# Side-chain replacements in a nanobody directed at an Ixodes protein

A serine on one strand of the target, a putative immunoglobulin-binding protein from Ixodes, is hydrogen-bonded to separate stretches of the starting nanobody's CDR3 loop. Neighbouring strands supply small side chains and flanking lysines, and an adjacent helix carries glutamates.

Target sequence: MFYLIAAVLYSCVSTGLASTQTPIITPCSATHIVIIDDVKITNAKVGETMVLSYSGQLTQTLDGSPKVKLTIMIKKGNIKLPCIADLGSCVYKMCGGNTTIEQEIGEPWNNVCPFASLNYSSSVGIKIPSIARLVIGDGNLHLKIVALDGGSVVGCKEFDFNIALS

Starting nanobody sequence: EVQLLESGGGEVQPGGSLRLSCAASGFTLSNALMSWYRQAPGKQREWVSVILPRGTTDYAESVKGRFTISRDNAKNTLYLQMSSLRAEDTAVYYCTSRTSSGGAGARLREYWGQGTLVTVKP

Computed backbone of the complex, before any changes:
């Protein structure tokens, strides 16, 4: 009796949406110039390209060398992942950057400042190297995204997500 | 209106080749993140390949070295060249896009084609 009920409930939980994540986004600054409204994460799997999609808003034009600072933590044990080869807890230019990720980030404003006060949506493709399975623990991660302009915090959002090990 | 239309599916013997096409209308393909997904009967949809707006490509491990994603910006068309096909590659193949936008009403935009069937006979 109990095993059949458990099997049915387990089967019902495994829907076709298992590969898509829409995390709950929490603000982490008093300043709300750069606002991220929605995040959708698909194909978050070691050895493959994860796609991070967002919608958001810029309430003031930014012109002081705006940057995005990422802090990625393994939740179990509070372990900060380093920035290695443009991936991890890195700092990215929002304008004028030359790396693949920087050019993806800046695409909606043509990678040129001033970064205009508008609503935006875009996607960033992030290759997760196979060796990451050795360093991301169980794959349950916390991401903090700090937007900076001229050294000043102009926005902060954080959320949890998972990268599948296999 | 945005549309993605896949073609080029069909029946093929193991070891054979097919080229899938995805004609895009209503947006400029070179400005989009374009992907191929597939769904075998009774299975969940799985990622196959991606091409980023700036041309970087990636593949699922199961198809790496056998499949090649590409695009022709003049024809606004995405391709998947499949070679060394195996029975496990039998699936409906879908073209997808995510476009970037700036301005009033900007939102995440995700589009899917209707799919094209690839059958690899055992």
């Amino acid at each position: 009796m109990f095993y059949l009920i458990a099997a049915v409930l387990y089967s019902c939980v495994s829907t076709g949406l298992a590969s898509t994540q829409t995390p709950i986004i929490t603000p982490c600054s008093a300043t709300h110039i750069v606002i991220i409204d929605d995040v959708k994460i698909t194909n978050a799997k070691v050895g493959e390209t994860m796609v991070l999609s967002y919608s958001g808003q810029l309430t003031q034009t930014l012109d002081g060398s705006p940057k995005v600072k990422l802090t990625i933590m393994i939740k179990k044990g509070n372990i900060k992942l380093p920035c290695i080869a443009d991936l991890g807890s890195c700092v990215y230019k929002m304008c004028g950057g030359n790396t693949t990720i920087e050019q993806e980030i800046g695409e909606p404003w043509n990678n040129v400042c001033p970064f205009a006060s508008l609503n935006y949506s875009s996607s960033v493709g992030i290759k997760i190297p196979s060796i990451a399975r050795l360093v991301i623990g169980d794959g349950n991660l916390h991401l903090k995204i700090v937007a900076l302009d001229g050294g000043s915090v102009v926005g902060c959002k954080e959320f949890d997500f998972n990268i599948a090990l296999s | 209106e945005v549309q993605l239309l896949e073609s080029g599916g069909g029946e093929v013997q193991p070891g054979g080749s097919l080229r899938l096409s995805c004609a895009a209308s209503g947006f400029t393909l070179s400005n989009a993140l374009m992907s191929w997904y597939r769904q075998a009967p009774g299975k969940q949809r799985e990622w196959v390949s991606v091409i980023l707006p700036r041309g970087t490509t990636d593949y699922a491990e199961s198809v790496k070295g056998r499949f090649t994603i590409s695009r022709d910006n003049a024809k606004n068309t995405l391709y998947l060249q499949m070679s060394s096909l195996r029975a496990e590659d039998t699936a409906v193949y879908y073209c997808t896009s995510r476009t970037s936008s700036g301005g009033a009403g900007a939102r995440l935009r995700e589009y899917w084609g209707q799919g094209t069937l690839v059958t690899v006979k055992p």

That serine is target S121. Numbering is sequential along each chain, with no antibody scheme, and residues belong to the binder unless marked as the target's. However plausible they appear, the structures and binding effects described here are computed, not measured. Each candidate is made from, and compared with, the incumbent, the best design so far.

## 1. R107P

R107, in CDR3, hydrogen-bonds to target S121 through its backbone. The R107P variant is expected to bind far more weakly than the incumbent. No reliable placement on the target emerges. Proline lacks an amide hydrogen and restricts the main chain, either of which could disrupt this bond.

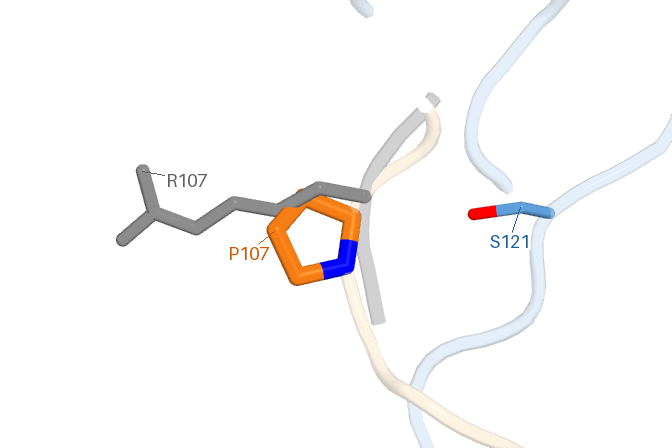
R107P beside target S121, with the old side chain gray, the new one orange and target residues blue. Here and below, any dashes link polar atoms that lie close in one sampled model; the description keeps to bonds found in a majority of the models.

## 2. Y59S

Y59, in CDR2, only grazes target E48. Relative to the incumbent, the predicted outcome for Y59S is a wash, and tyrosine stays. The serine makes no lasting contact, while L33 gains packing on target S123 and R98 loses it on target V51. The ring appears to contribute little.

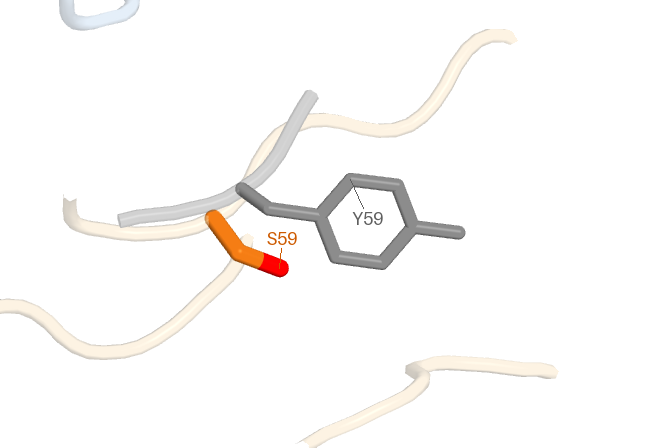
Y59S, with no target residue near enough to be drawn.

## 3. L33W/R98M

L33, in CDR1, rests on target V51. R98, in CDR3, hydrogen-bonds to target T42 and S53 and lies against target V51 and S123. For L33W/R98M, severe impairment is predicted. The binding geometry becomes uncertain. Tryptophan may be too bulky, and methionine cannot reproduce arginine's hydrogen bonds, but their effects cannot be separated.

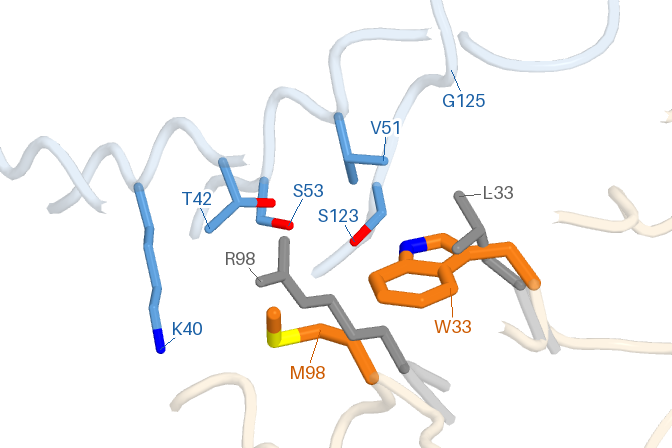
L33W/R98M laid onto the earlier design's pose, with target K40, T42, V51, S53 and S123.

## 4. D58Y/R107F

D58, in CDR2, forms a salt bridge with target K127 and hydrogen-bonds to target T49, while the R107 backbone bonds to target S121. Binding after D58Y/R107F is expected to be much weaker. The complex cannot be modelled with confidence. Loss of the carboxylate is a plausible cause, although the phenylalanine may also disturb CDR3.

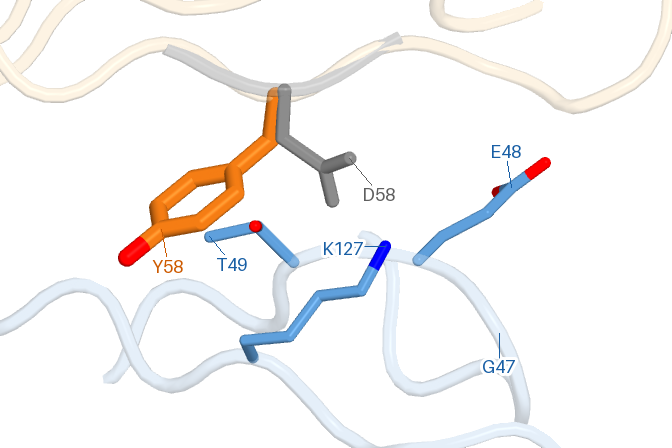
D58Y laid onto the earlier design's pose, with target G47, E48, T49 and K127.

## 5. S101T

S101, in CDR3, pairs backbone to backbone with target S121 and also bonds to it through its hydroxyl. The S101T variant is predicted to engage the target far less strongly than the incumbent does. It finds no dependable orientation. Threonine retains a hydroxyl, so its branching methyl group may crowd or distort the closely paired backbones.

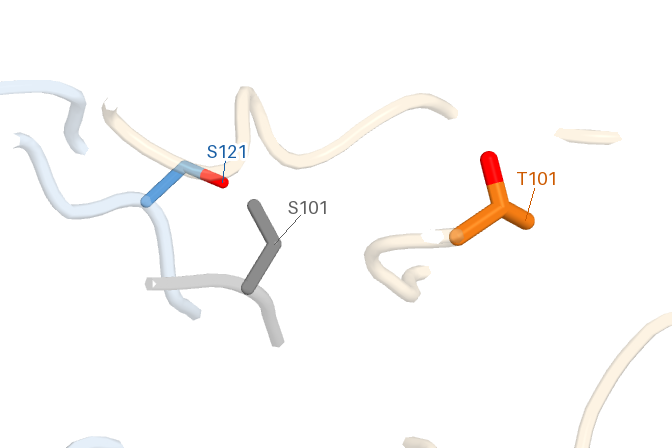
S101T laid onto the earlier design's pose, beside target S121.

## 6. S100H/A106H

Within CDR3, S100 hydrogen-bonds to target E107 and S122, and A106 sits against target N119 and Y120. The S100H/A106H variant is predicted to show much weaker binding than the incumbent. Its contacts cannot be reliably assigned. Imidazole rings may not fit where small residues approach the target, though either replacement could be responsible.

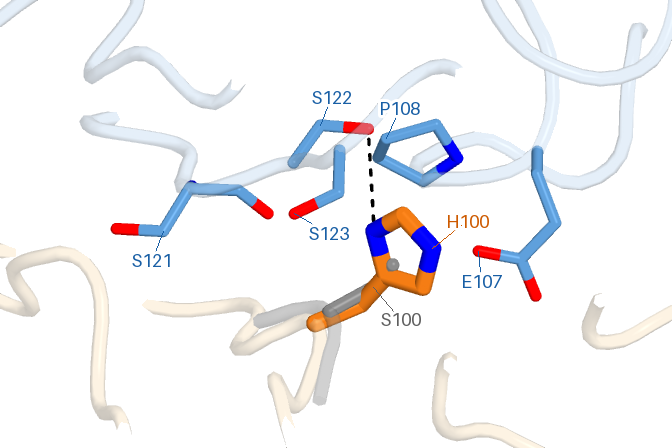
S100H among target E107, P108, S121, S122 and S123.

## 7. R107P/L108P

R107 makes its backbone bond to target S121, and its CDR3 neighbour L108 lies on target S53 and Y54. Against the incumbent, the computed outcome for R107P/L108P is a loss. No well-defined complex results, perhaps because consecutive prolines bend the loop out of register. The contacts do not explain why the penalty is milder than for R107P alone.

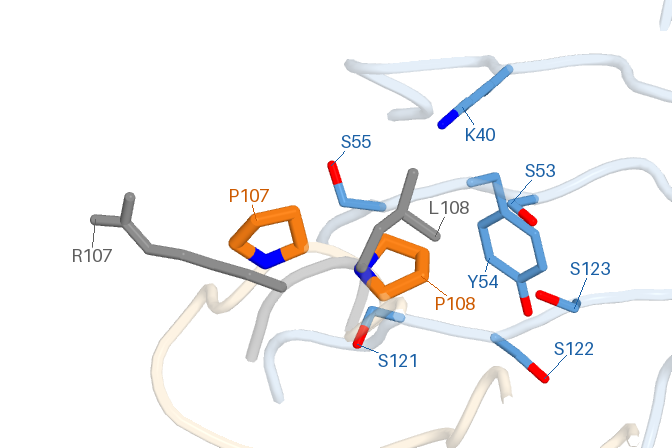
R107P/L108P near target K40, S53, Y54 and S121.

## 8. L108V

L108V shortens the side chain that meets target S53 and Y54. Impairment of binding is expected, and the starting design remains the incumbent. The variant's position on the target is unresolved. Valine is still hydrophobic but has one carbon fewer, and may not reach far enough across the strands.

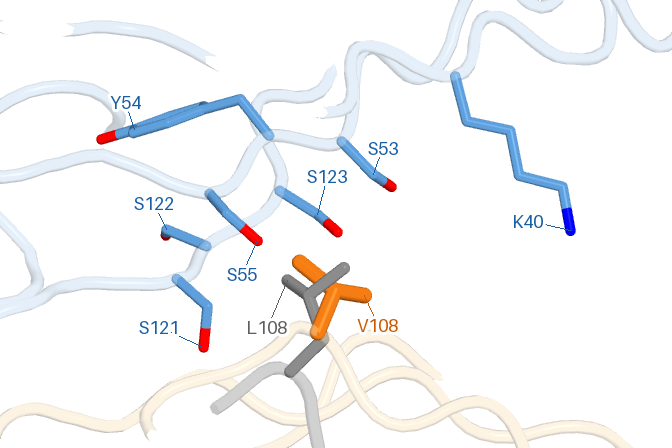
L108V with target K40, S53, Y54, S55 and S121.

## 9. L108I

L108I keeps the volume of the leucine lying on target S53 and Y54 but moves its branch toward the backbone. Binding after this replacement is predicted to be far stronger, and the candidate becomes the incumbent. I108 retains those partners and adds target D38, V39 and K40, while R98 stops packing against target T42 and V51. Isoleucine branches as valine does but extends farther, which suggests that shape and reach both matter here.

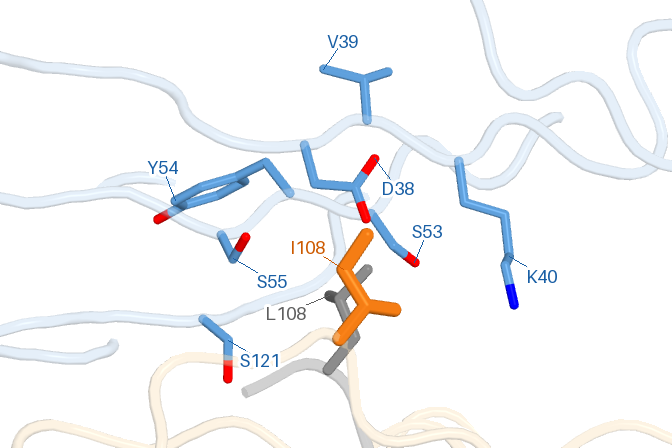
L108I with target D38, V39, K40, S53 and Y54.

## 10. R98H

In the incumbent, R98 hydrogen-bonds to target T42 and S53. The R98H variant is modelled as engaging the target more strongly, and it is carried forward. H98 exchanges those bonds for packing on target V51 and S123. Elsewhere, L52 loses its packing on target G125, and S100 its bond to target E107. A compact, largely neutral ring may suit this surface better than a long cation near target K40.

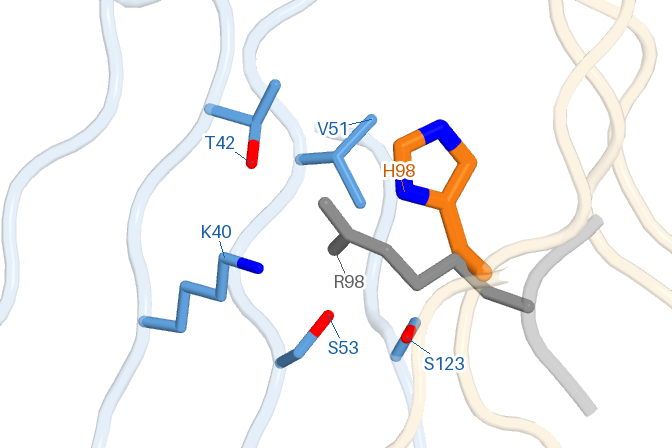
R98H among target K40, T42, V51, S53 and S123.

## 11. S101G

S101G removes the side chain from a residue that bonds to target S121 through both hydroxyl and backbone. The variant is expected to bind on par with the incumbent, which is retained. Glycine preserves the backbone pairing. The hydroxyl therefore seems dispensable, consistent with added bulk being the difficulty for threonine.

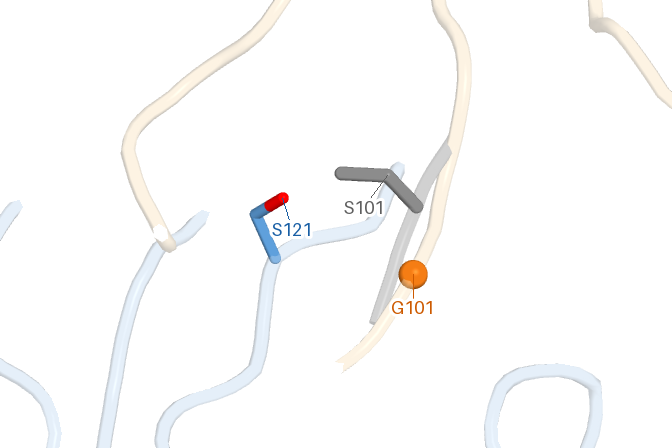
S101G beside target S121.

## 12. V50H

V50, in CDR2, rests against target T49. With the incumbent as reference, the predicted outcome for V50H is a large loss. No trustworthy arrangement of the chains is obtained. The larger, more polar ring probably fits poorly where valine meets the strand.

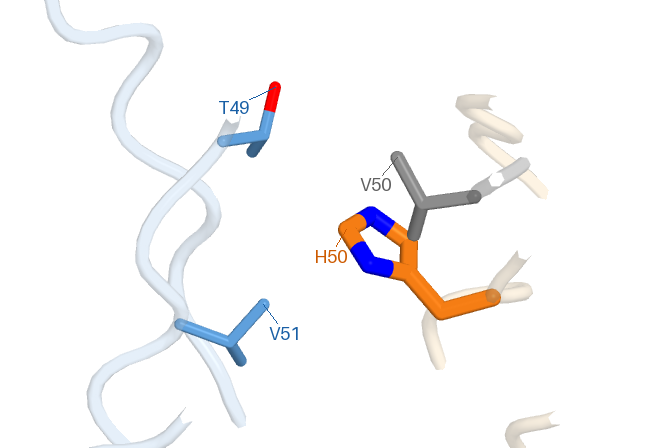
V50H with target T49 and V51.

## 13. S101A/A104V

S101 pairs with target S121, whereas A104, farther along CDR3, only brushes target N119. For S101A/A104V, the predicted result is impaired binding. The nanobody shifts, leaving A101 without a stable partner and V104 just skimming target L118. R107 gains a salt bridge to target D38, and I108 engages target S121. However, D58 and G103 lose their bonds to the backbones of target T49 and N119, respectively, and A106 leaves target Y120. The new contacts apparently fail to compensate, and neither replacement can be blamed alone.

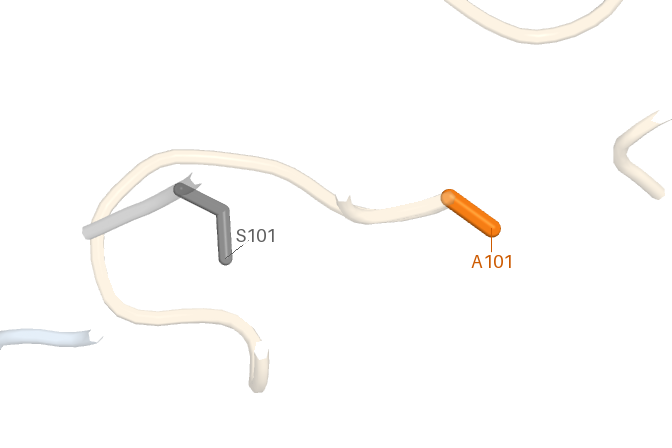
S101A with the old binder laid onto the new pose and no target residue near enough to be drawn.

## 14. L52I

L52, in CDR2, now makes only glancing contact with target T100, E104 and G125. Binding after L52I is expected to be far weaker. Yet I52 packs against target E104, and S100 regains its bond to target E107, so the contacts do not account for the result. Branching beside the backbone might strain CDR2.

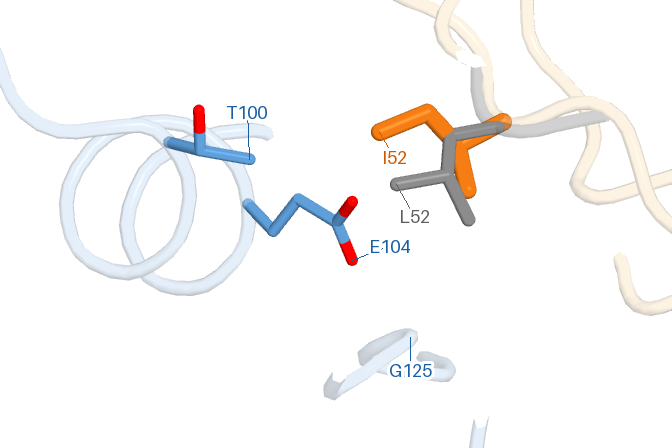
L52I with target T100, E104 and G125.

## 15. T99Q

T99, in CDR3, lightly touches target S121 and S122. The T99Q variant is predicted to engage the target about as strongly as the incumbent does, and is not adopted. Glutamine remains just as marginal, although S100 gains packing on target P108. This side chain probably has little part in the interface.

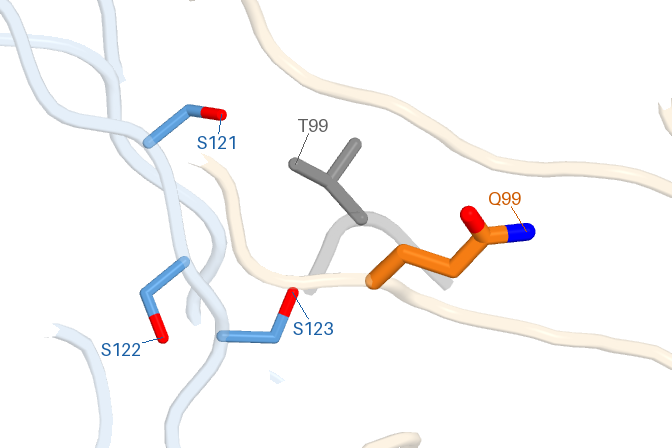
T99Q near target S121, S122 and S123.

## 16. N31R

N31, in CDR1, scarcely reaches target E107 on the helix. The N31R variant is predicted to bind more strongly than the incumbent, and takes its place. R31 lies against target E107, forms a salt bridge with it and hydrogen-bonds to target N110, while P53 gains contact with target E104. Arginine's length and positive charge seem well matched to this acidic edge of the site.

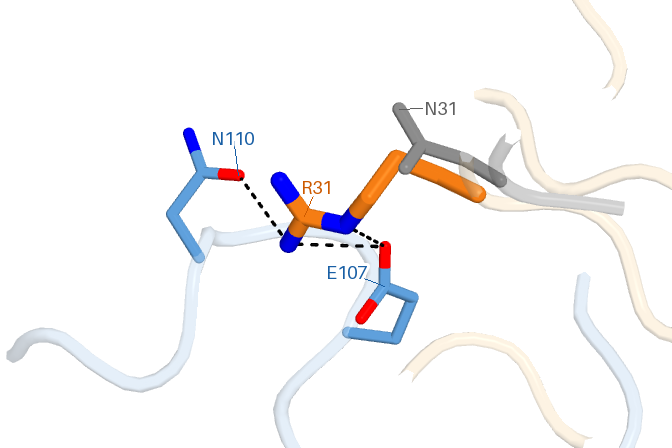
N31R with target E107 and N110.

## 17. D58Q

D58 hydrogen-bonds to target T49 and pairs its charge with target K127. Compared with the incumbent, the computed outcome for D58Q is a large loss. No convincing binding mode remains. Glutamine can form hydrogen bonds but is longer and neutral, which suggests, in keeping with D58Y/R107F, a need for a short acidic side chain.

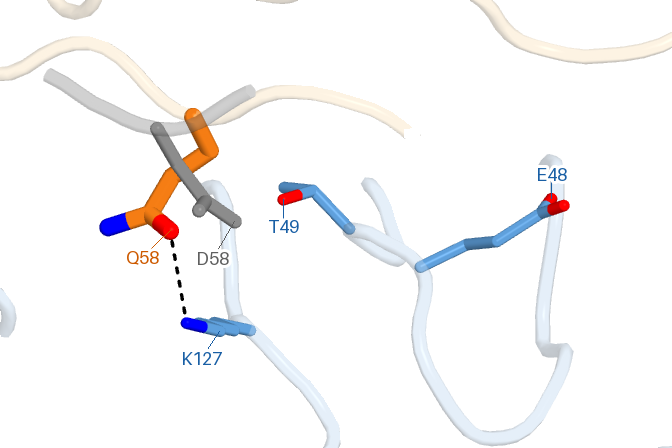
D58Q with target E48, T49 and K127.

## 18. L33I/G102V

L33 lies on target V51 and S123, while G102, in CDR3, skims target L118, N119 and Y120. For L33I/G102V, the predicted result is improved binding, and both replacements are kept. I33 adds target V124 to its partners, and V102 settles against target L118 and Y120. Hydrogen bonds form from R54, S100 and the S101 backbone to target Q103, E107 and S121, respectively. Meanwhile, W47 loses packing on target T49, as do L52 and P53 on target E104. Better nonpolar packing plausibly underlies the gain, but neither replacement is tested alone.

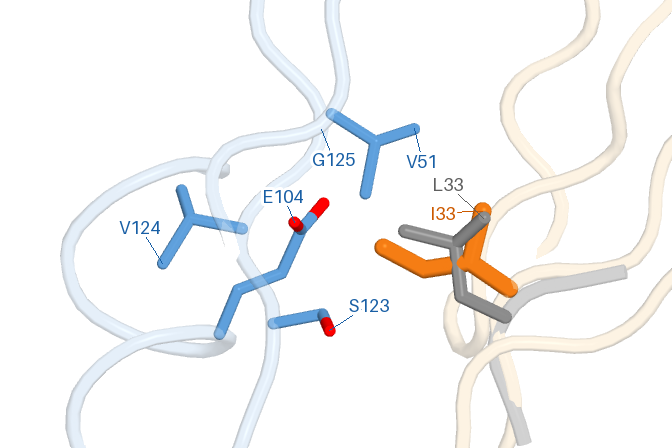
L33I with target V51, E104, S123, V124 and G125.

## What the predictions favor

The best design overall is N31R/L33I/R98H/G102V/L108I. It is predicted to bind far better than the starting nanobody, and its interface is modelled with confidence.

Final nanobody sequence: EVQLLESGGGEVQPGGSLRLSCAASGFTLSRAIMSWYRQAPGKQREWVSVILPRGTTDYAESVKGRFTISRDNAKNTLYLQMSSLRAEDTAVYYCTSHTSSVGAGARIREYWGQGTLVTVKP

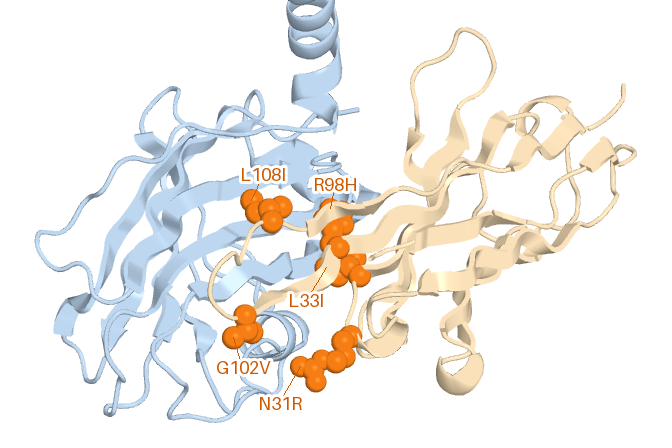
The final complex, with the target pale blue, the binder pale orange and side chains that differ from the start as orange spheres.

The predictions favor a CDR3 whose backbone, at 101, 103 and 107, can hydrogen-bond to target N119 and S121. Around it they favor compact packing groups: isoleucine at 108 across the target's strands, histidine at 98 against target V51 and S123, and, as a pair, isoleucine at 33 and valine at 102. At the margins they favor complementary charges, with aspartate at 58 facing target K127 and arginine at 31 facing target E107.

Serine at 59, glutamine at 99 and glycine at 101 appear tolerated. The predictions disfavor proline at 107, threonine at 101, valine at 108, histidine at 50 and loss of the charge at 58, and, less certainly, bulky rings at 33, 100 or 106. They also favor keeping leucine at 52: the same exchange for isoleucine that is expected to strengthen binding at 108 is expected to weaken it here, so side-chain shape has to be matched to each position.